Biochemist: The target is an IS116/IS110/IS902 transposase C-terminal domain-containing protein from Alphaproteobacteria.

Target sequence: MATRQKRRALLTARKLLQEKALAIENDLRGLLRNFGLKVGVVGTVKFEDRIRELVDGRCELAEIVTPLLEALCKLREQFTVLHRRLLRIVRDDEVCPRLMTISGVGPVVALAYTARIDIPQRFRISKTVGFILGLTPVLNQSGESHRVGRVSLCGDG

Starting minibinder: SDEDFAIIYAMLVAYSEEQLKLMLQKLRFQMQDAIEDGDDSEEMREIMRLISLSMEVIQSIIAEMNQ

Here is the predicted structure of the unmutated complex.
Amino acid sequence: MATRQKRRALLTARKLLQEKALAIENDLRGLLRNFGLKVGVVGTVKFEDRIRELVDGRCELAEIVTPLLEALCKLREQFTVLHRRLLRIVRDDEVCPRLMTISGVGPVVALAYTARIDIPQRFRISKTVGFILGLTPVLNQSGESHRVGRVSLCGDG
Amino acid sequence: SDEDFAIIYAMLVAYSEEQLKLMLQKLRFQMQDAIEDGDDSEEMREIMRLISLSMEVIQSIIAEMNQ
């Protein structure tokens, strides 16, 4: 498979998995809200447990929700697989960091990096927004054994 | 603040319009739930501020795409 064709297929598949995961999450939130059940502000790590908590004792609703939740978890797992492949390609491509500077990230972000303005604030904001939106894939981290293999949804890292 | 906006913009600018619309829908659910919950903690106020700012950023990116 040609390198450019392979990279395009990877990006397309990764995008599709994320779109479908977001769509199922939104459908679950809307479905549960119609029954007066509010998910709230939870990260990807706790989303599955929160859904199971909300439908506990509601057997007919749980039967509908469980297949959707299992599909969501699988989509998140496979998104993580493709995201890791993308990160390896970006890491091994010496041009990608320079392309991020060119790709319209914007002079404001580039200036913040070069001026070293409030790096802790930058990490705090991006961590919190990543948590809210579920943008960070599930990554195996050292020292958090209860998250290995059991947490299928990417969280606030 | 303008720094917070720029940080979030950088996180989101490369997403497609479809992805951004799905994120916007998710943020609307979260904001509605947070308002109805009535949690007045400083932590929740900051989360709600960032939800609102993220919605503003997404709307700005989408508007730019449609120019």

Structural biologist: Every structure here, and every gain, loss or tie in binding, is computed rather than measured.

Biochemist: The first candidate has asparagine in place of the binder's Ala14, a loop residue with no steady target contact. What does that do to predicted binding?

Structural biologist: It strengthens it, making this the current lead. Asn14 hydrogen-bonds to the backbone of target Met100 and rests against Thr101, while binder Tyr15 gains target Ser103. The amide probably supplies a polar anchor that a methyl group cannot.

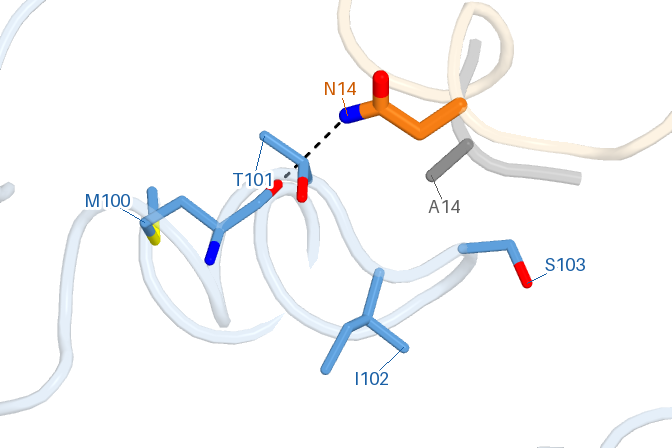
Asparagine in place of Ala14 near target Met100 and Thr101, with the old side chain gray, the new one orange and target residues blue. Dashes in these pictures mark polar contacts in a single prediction; the text follows the consensus of the predictions, so the two can differ.

Biochemist: Binder Met23 touches target Leu133; binder Gln30 touches target Val41 and hydrogen-bonds to the Ile132 backbone. With tyrosine in place of Met23 and methionine in place of Gln30, is the predicted binder stronger or weaker?

Structural biologist: Much weaker. The binder shifts, neither new residue finds a steady partner, and Asn14 loses its hold. Ring bulk or the missing amide could be responsible.

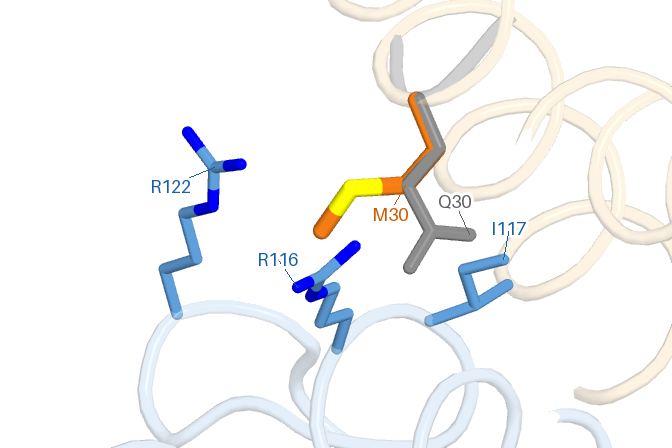
Methionine in place of Gln30, with the old binder overlaid on the new pose, showing target Arg116, Ile117 and Arg122.

Biochemist: Take phenylalanine in place of Met11, which meets target Pro107, Ser126 and Val129, and glutamate in place of Tyr15, which meets target Ser103 and Leu135. Is binding modelled as tighter or looser than the current lead's?

Structural biologist: Looser. Glu15 forms a salt bridge with target Lys15, but Phe11 keeps only Ser126, and Asn14 detaches. The charge pair apparently cannot repay the lost packing.

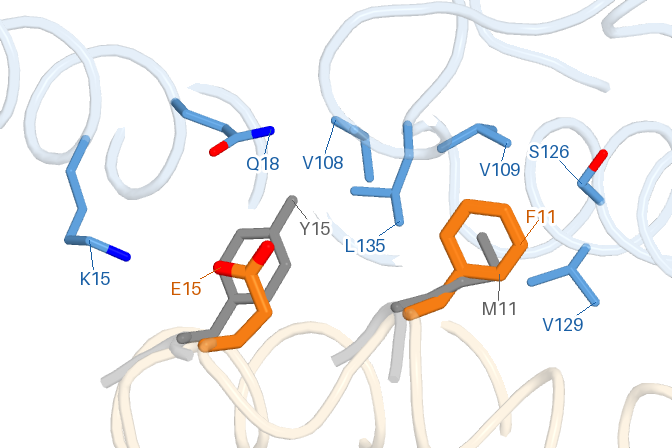
Phenylalanine in place of Met11 and glutamate in place of Tyr15, near target Lys15, Ser126, Val129 and Leu135.

Biochemist: The binder's Leu22, in its second helix, lies against target Glu19, Leu22 and Ala23. Does tyrosine in its place tighten or loosen the modelled complex?

Structural biologist: It loosens it greatly. Tyr22 keeps a backbone hydrogen bond to target Asn26 but loses Glu19, and the binder's loop gives up target Met100, Thr101 and Ser103. I suspect the ring is too bulky to sit against this target helix.

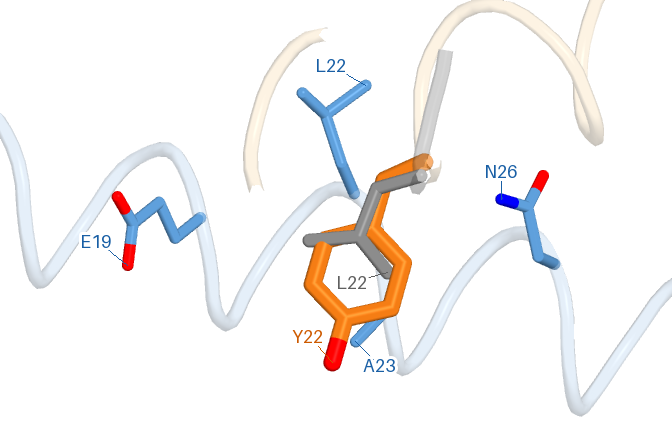
Tyrosine in place of Leu22, beside target Glu19, Leu22, Ala23 and Asn26.

Biochemist: In the binder's third helix, Glu46 pairs with target Arg124, and Ile47 touches target Val41 and Ile132. Do aspartate in place of Glu46 and threonine in place of Ile47 cost any predicted binding?

Structural biologist: Yes, it drops. Asp46 preserves the salt bridge, but Thr47 reaches only Ile132, and the Asn14 hydrogen bond goes. Reduced hydrophobic cover is plausible, though either substitution could contribute.

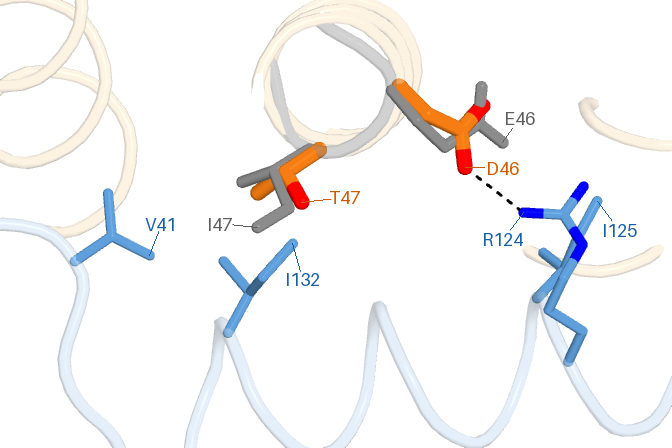
Aspartate in place of Glu46 and threonine in place of Ile47, near target Val41, Arg124 and Ile132.

Biochemist: Binder Ile7 sits against target Arg122 and Ile125, and binder Gln25 hydrogen-bonds to target Asn26. What do valine in place of Ile7 and glutamate in place of Gln25 do to computed binding?

Structural biologist: They weaken it. Both retain their partners, and Val7 even adds target Ile117, so the local contacts don't explain it. Farther away, binder Asn14 and Tyr15 lose contacts.

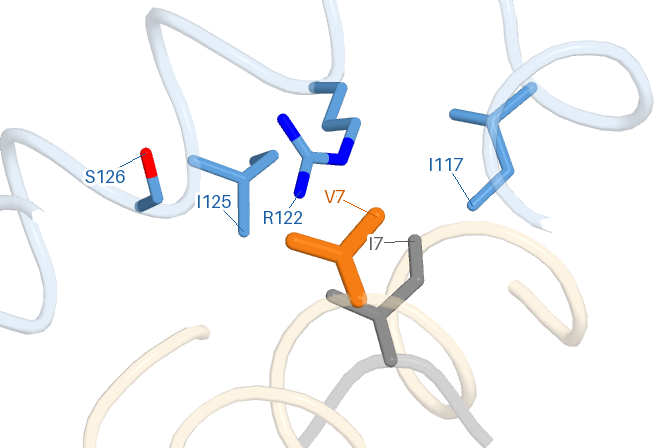
Valine in place of Ile7, near target Ile117, Arg122 and Ile125.

Biochemist: Suppose we have asparagine in place of Leu22 and glutamine in place of Met23, where the binder meets the target's Glu19-to-Ala23 stretch and Leu133. Would you expect a stronger or weaker binder?

Structural biologist: Far weaker, with no reliable placement on the target. Two neighbouring hydrophobic side chains become polar together, which probably undermines the middle of the interface.

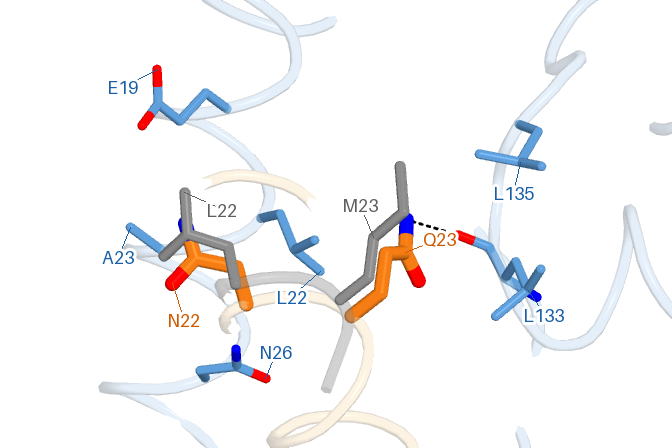
Asparagine in place of Leu22 and glutamine in place of Met23, with target Leu22, Ala23 and Leu133.

Biochemist: Consider isoleucine in place of Leu27, which touches target Leu133, and aspartate in place of Leu50, which touches target Ile125 and Thr128. Is this candidate predicted to bind more tightly or more loosely?

Structural biologist: Much more loosely. Ile27 keeps Leu133, and Asp50 gains a salt bridge with target Arg124, but Asn14 comes away. Asp50 also remains against Ile125, where stripping water from a carboxylate is likely costly, though its effect isn't isolated.

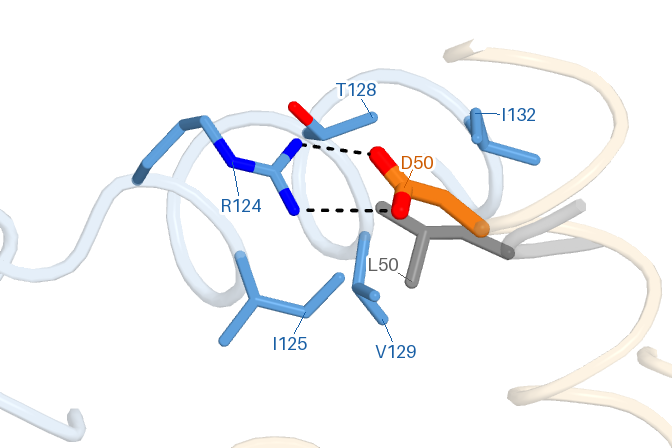
Aspartate in place of Leu50, near target Arg124, Ile125 and Thr128.

Biochemist: In the model, does serine in place of Ile7, the first-helix residue against target Arg122 and Ile125, tighten or loosen the complex?

Structural biologist: It loosens it. Ser7 has no lasting contact, the binder moves, and Asn14 lets go. This spot seems to need more nonpolar surface than serine offers.

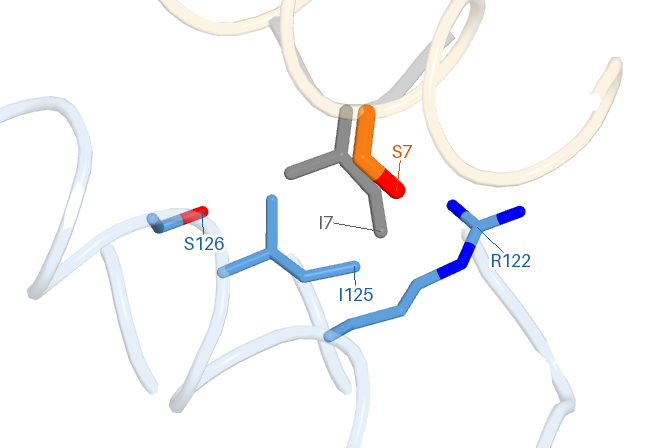
Serine in place of Ile7, near target Arg122, Ile125 and Ser126.

Biochemist: Now take leucine in place of that same Ile7, with isoleucine in place of Gln19, which touches target Lys15 and Glu19 and hydrogen-bonds to Gln18. Is there a predicted cost?

Structural biologist: No, binding improves, and both substitutions join Asn14 in the current lead. Leu7 keeps Arg122 and Ile125, Ile19 leans on target Gln18 and Glu19, and binder Ser16 picks up target Lys15. Packing against the carbon portions of polar side chains may outweigh the lost hydrogen bond, but I can't divide the credit.

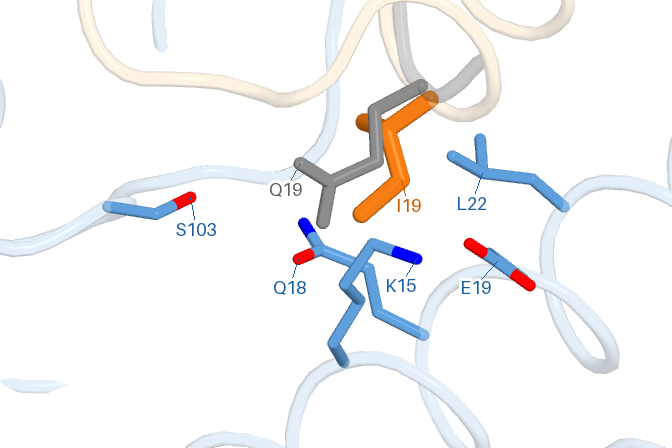
Isoleucine in place of Gln19, near target Lys15, Gln18 and Glu19.

Biochemist: Binder Tyr15 now covers target Gly104, Pro107 and Leu135. What does glutamate in its place, on its own, do to predicted binding?

Structural biologist: It weakens it. Glu15 only grazes target Gln18, and Asn14 loses target Thr101. As the earlier pairing suggested, this largely nonpolar patch seems to prefer a ring to a charge.

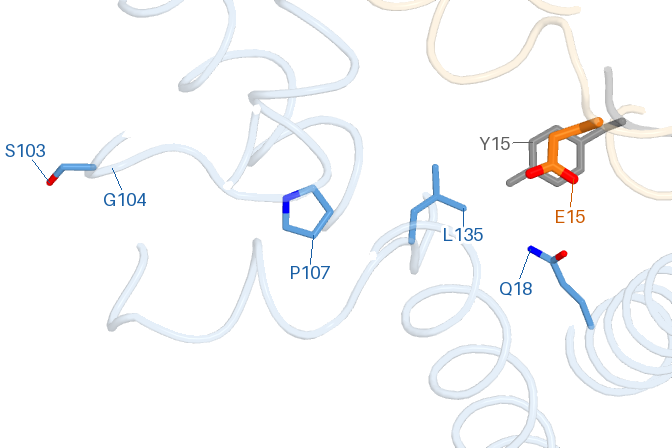
Glutamate in place of Tyr15, near target Gln18, Gly104, Pro107 and Leu135.

Biochemist: With only methionine in place of Gln30, which touches target Val41 and bonds to the Ile132 backbone, is the modelled binder stronger or weaker?

Structural biologist: Weaker. Met30 fits against Val41 and Ile132 but cannot donate that hydrogen bond, which probably matters. The decline is milder than when Tyr23 accompanied it, hinting that the tyrosine added harm, although the lead was different then.

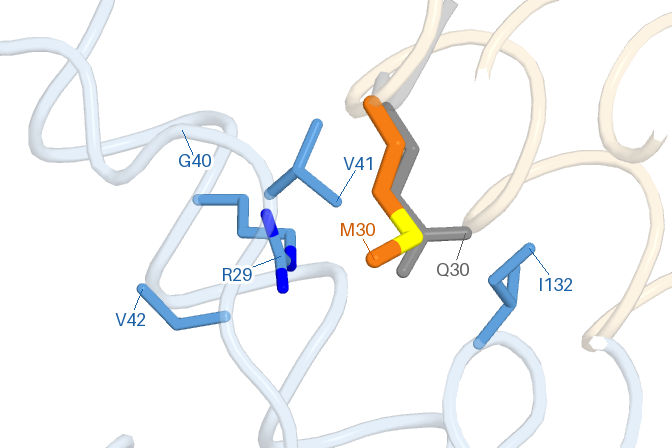
Methionine in place of Gln30, beside target Val41 and Ile132.

Biochemist: Combine phenylalanine in place of Met11, against target Pro107, Ser126 and Val129, with tyrosine in place of Met23, against target Leu133. Is the expected binding tighter or looser?

Structural biologist: Far looser. The binder is displaced: Phe11 touches only target Ile125, Tyr23 only the target's Leu22, and binder Leu7 loses target Arg122. Flexible methionines may fit where rigid rings cannot, though neither ring appears alone.

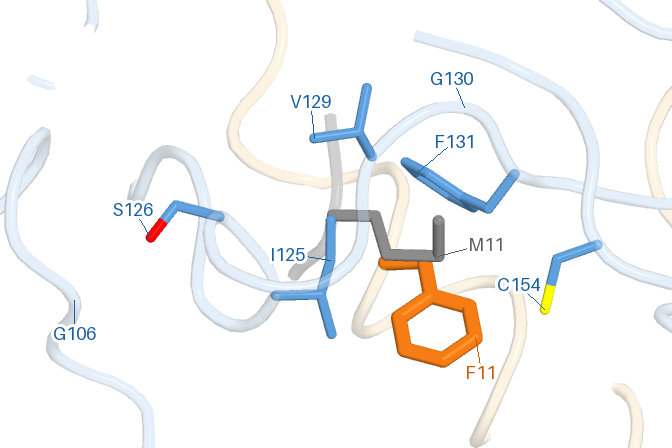
Phenylalanine in place of Met11, near target Ile125, Ser126 and Val129.

Biochemist: Binder Gln25 and Gln30 hydrogen-bond to target Asn26 and the Ile132 backbone, respectively. Do arginine in place of Gln25 and lysine in place of Gln30 tighten or loosen the computed complex?

Structural biologist: They loosen it sharply, leaving no dependable binding arrangement. Adding two positive charges near target Arg29 may cause repulsion, but that is only an inference.

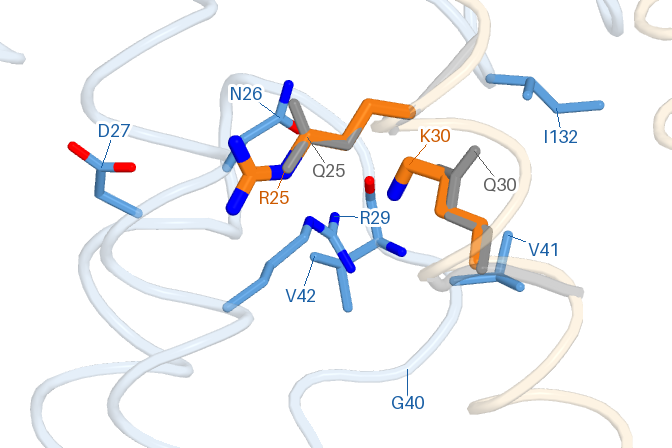
Arginine in place of Gln25 and lysine in place of Gln30, overlaid on the lead's pose, near target Asn26, Arg29 and Ile132.

Biochemist: Binder Ile19 meets target Gln18 and Glu19; binder Leu50 meets target Ile125, Thr128 and Val129. Do phenylalanine in place of Ile19 and tyrosine in place of Leu50 cost anything in the prediction?

Structural biologist: Yes, binding falls. Phe19 adds the target's Leu22 and Leu135, but Tyr50 loses Val129, and the binder's loop loses target Lys15, Thr101 and Gly104. Extra bulk may buy local contact at the expense of overall fit.

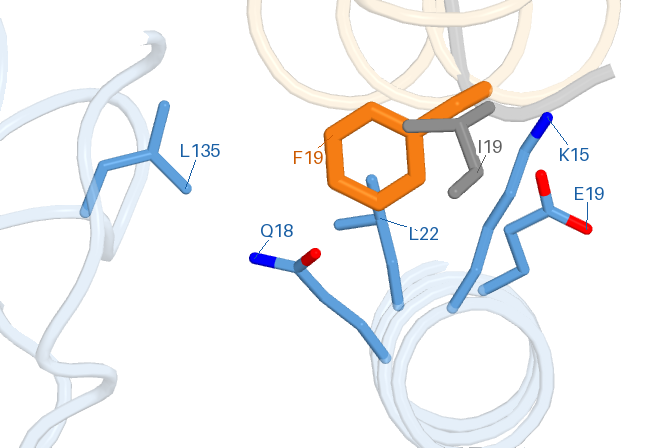
Phenylalanine in place of Ile19, near target Gln18, Glu19, Leu22 and Leu135.

Biochemist: What happens to predicted binding with phenylalanine in place of Arg49, which just brushes target Ile125, and isoleucine in place of Leu50, which lies on Ile125, Thr128 and Val129?

Structural biologist: It weakens greatly, and the binder has no trustworthy position. No contacts are available to explain this. Isoleucine branches closer to the backbone than leucine and might disturb the helix, but Phe49 could equally be responsible.

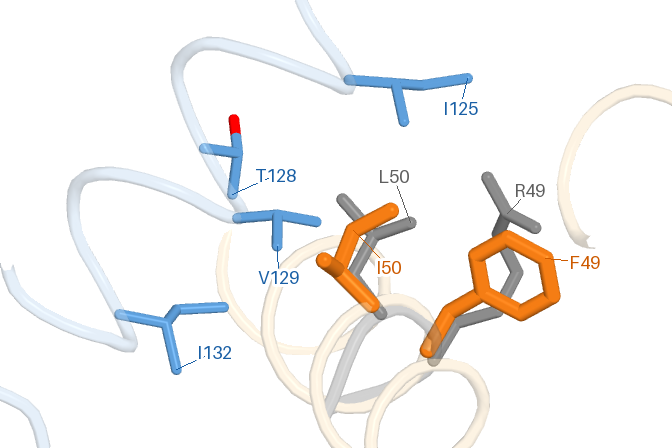
Phenylalanine in place of Arg49 and isoleucine in place of Leu50, overlaid on the lead's pose, near target Ile125, Thr128 and Val129.

Biochemist: Binder Phe29 lies across target Asn26, Arg29, Gly30 and Arg33. With glutamate in its place, would you predict a stronger or weaker binder?

Structural biologist: Much weaker; no convincing complex emerges, despite the nearby arginines. The flat ring probably fills the space over Gly30 and between the arginine side chains, a job that charge alone cannot do.

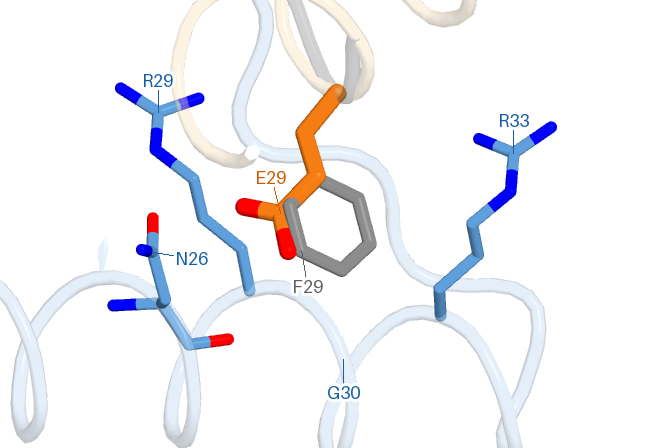
Glutamate in place of Phe29, overlaid on the lead's pose, near target Asn26, Arg29, Gly30 and Arg33.

Biochemist: Take aspartate in place of Glu18, which sits near the like-charged target Glu19, and lysine in place of Arg49, which skims target Ile125. Is modelled binding tighter or looser?

Structural biologist: Neither; it is about the same, and the current lead stays. Asp18 still faces Glu19, and Lys49 has no steady partner. Both substitutions preserve charge at peripheral positions, which may be why little changes.

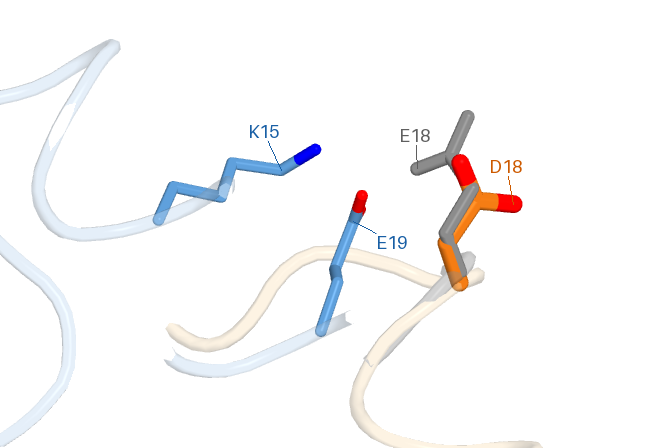
Aspartate in place of Glu18, near target Lys15 and Glu19.

Biochemist: Binder Leu7 touches target Arg122 and Ile125, while binder Ala10 scarcely reaches target Gly106. Do phenylalanine in place of Leu7 and arginine in place of Ala10 tighten or loosen the modelled complex?

Structural biologist: They tighten it, and both are kept. Phe7 retains the old partners and adds target Ala110, Thr114 and Ser126, while Arg10 makes no steady contact. The ring plausibly fills spare room, though Arg10 could help indirectly, for instance by stabilizing the helix.

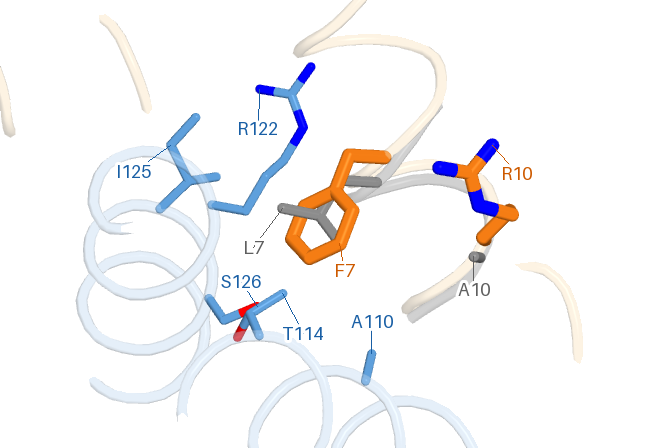
Phenylalanine in place of Leu7 and arginine in place of Ala10, with target Ala110, Thr114, Arg122, Ile125 and Ser126.

Biochemist: Which design comes out best overall?

Structural biologist: That one, carrying Phe7, Arg10, Asn14 and Ile19. It is predicted to bind far better than the starting design, with a confidently modelled interface.

Final sequence: SDEDFAFIYRMLVNYSEEILKLMLQKLRFQMQDAIEDGDDSEEMREIMRLISLSMEVIQSIIAEMNQ

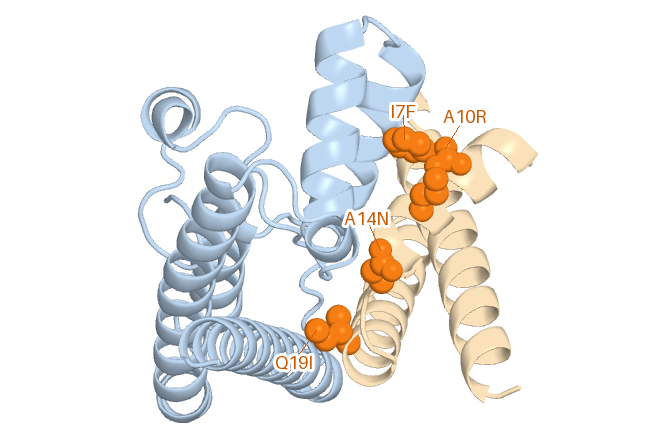
The whole final complex, with the target pale blue, the binder pale orange and side chains that differ from the start as orange spheres.

Biochemist: So what does this target want from a binder?

Structural biologist: The predictions favor hydrophobic cover over target Ile125, Val129, Ile132 and Leu133, supplied by binder Phe7, Ile8, Met11, Leu12, Met23, Leu27, Ile47, Leu50 and Ile51. Position 7 appears to welcome a large nonpolar side chain. Along the target helix from Gln18 to Arg33, they favor aliphatic residues at binder positions 19 and 22 and a ring at 29.

In the binder's loop, they favor tyrosine at 15 and asparagine at 14, which still touches target Thr101 although its original hydrogen bond is absent from the final model. Binder Gln30 supplies a useful backbone hydrogen bond. Binder Lys26, Asp33 and Glu36 form salt bridges with target Glu25, Arg33 and Lys38, but no candidate tests them.

The predictions argue against serine at 7, tyrosine at 22, methionine at 30 and glutamate at 15 or 29. Less firmly, since those substitutions come in pairs, they discourage rings at 11 and 23 and replacing Leu50. Here, an added salt bridge does not appear to make up for lost hydrophobic fit.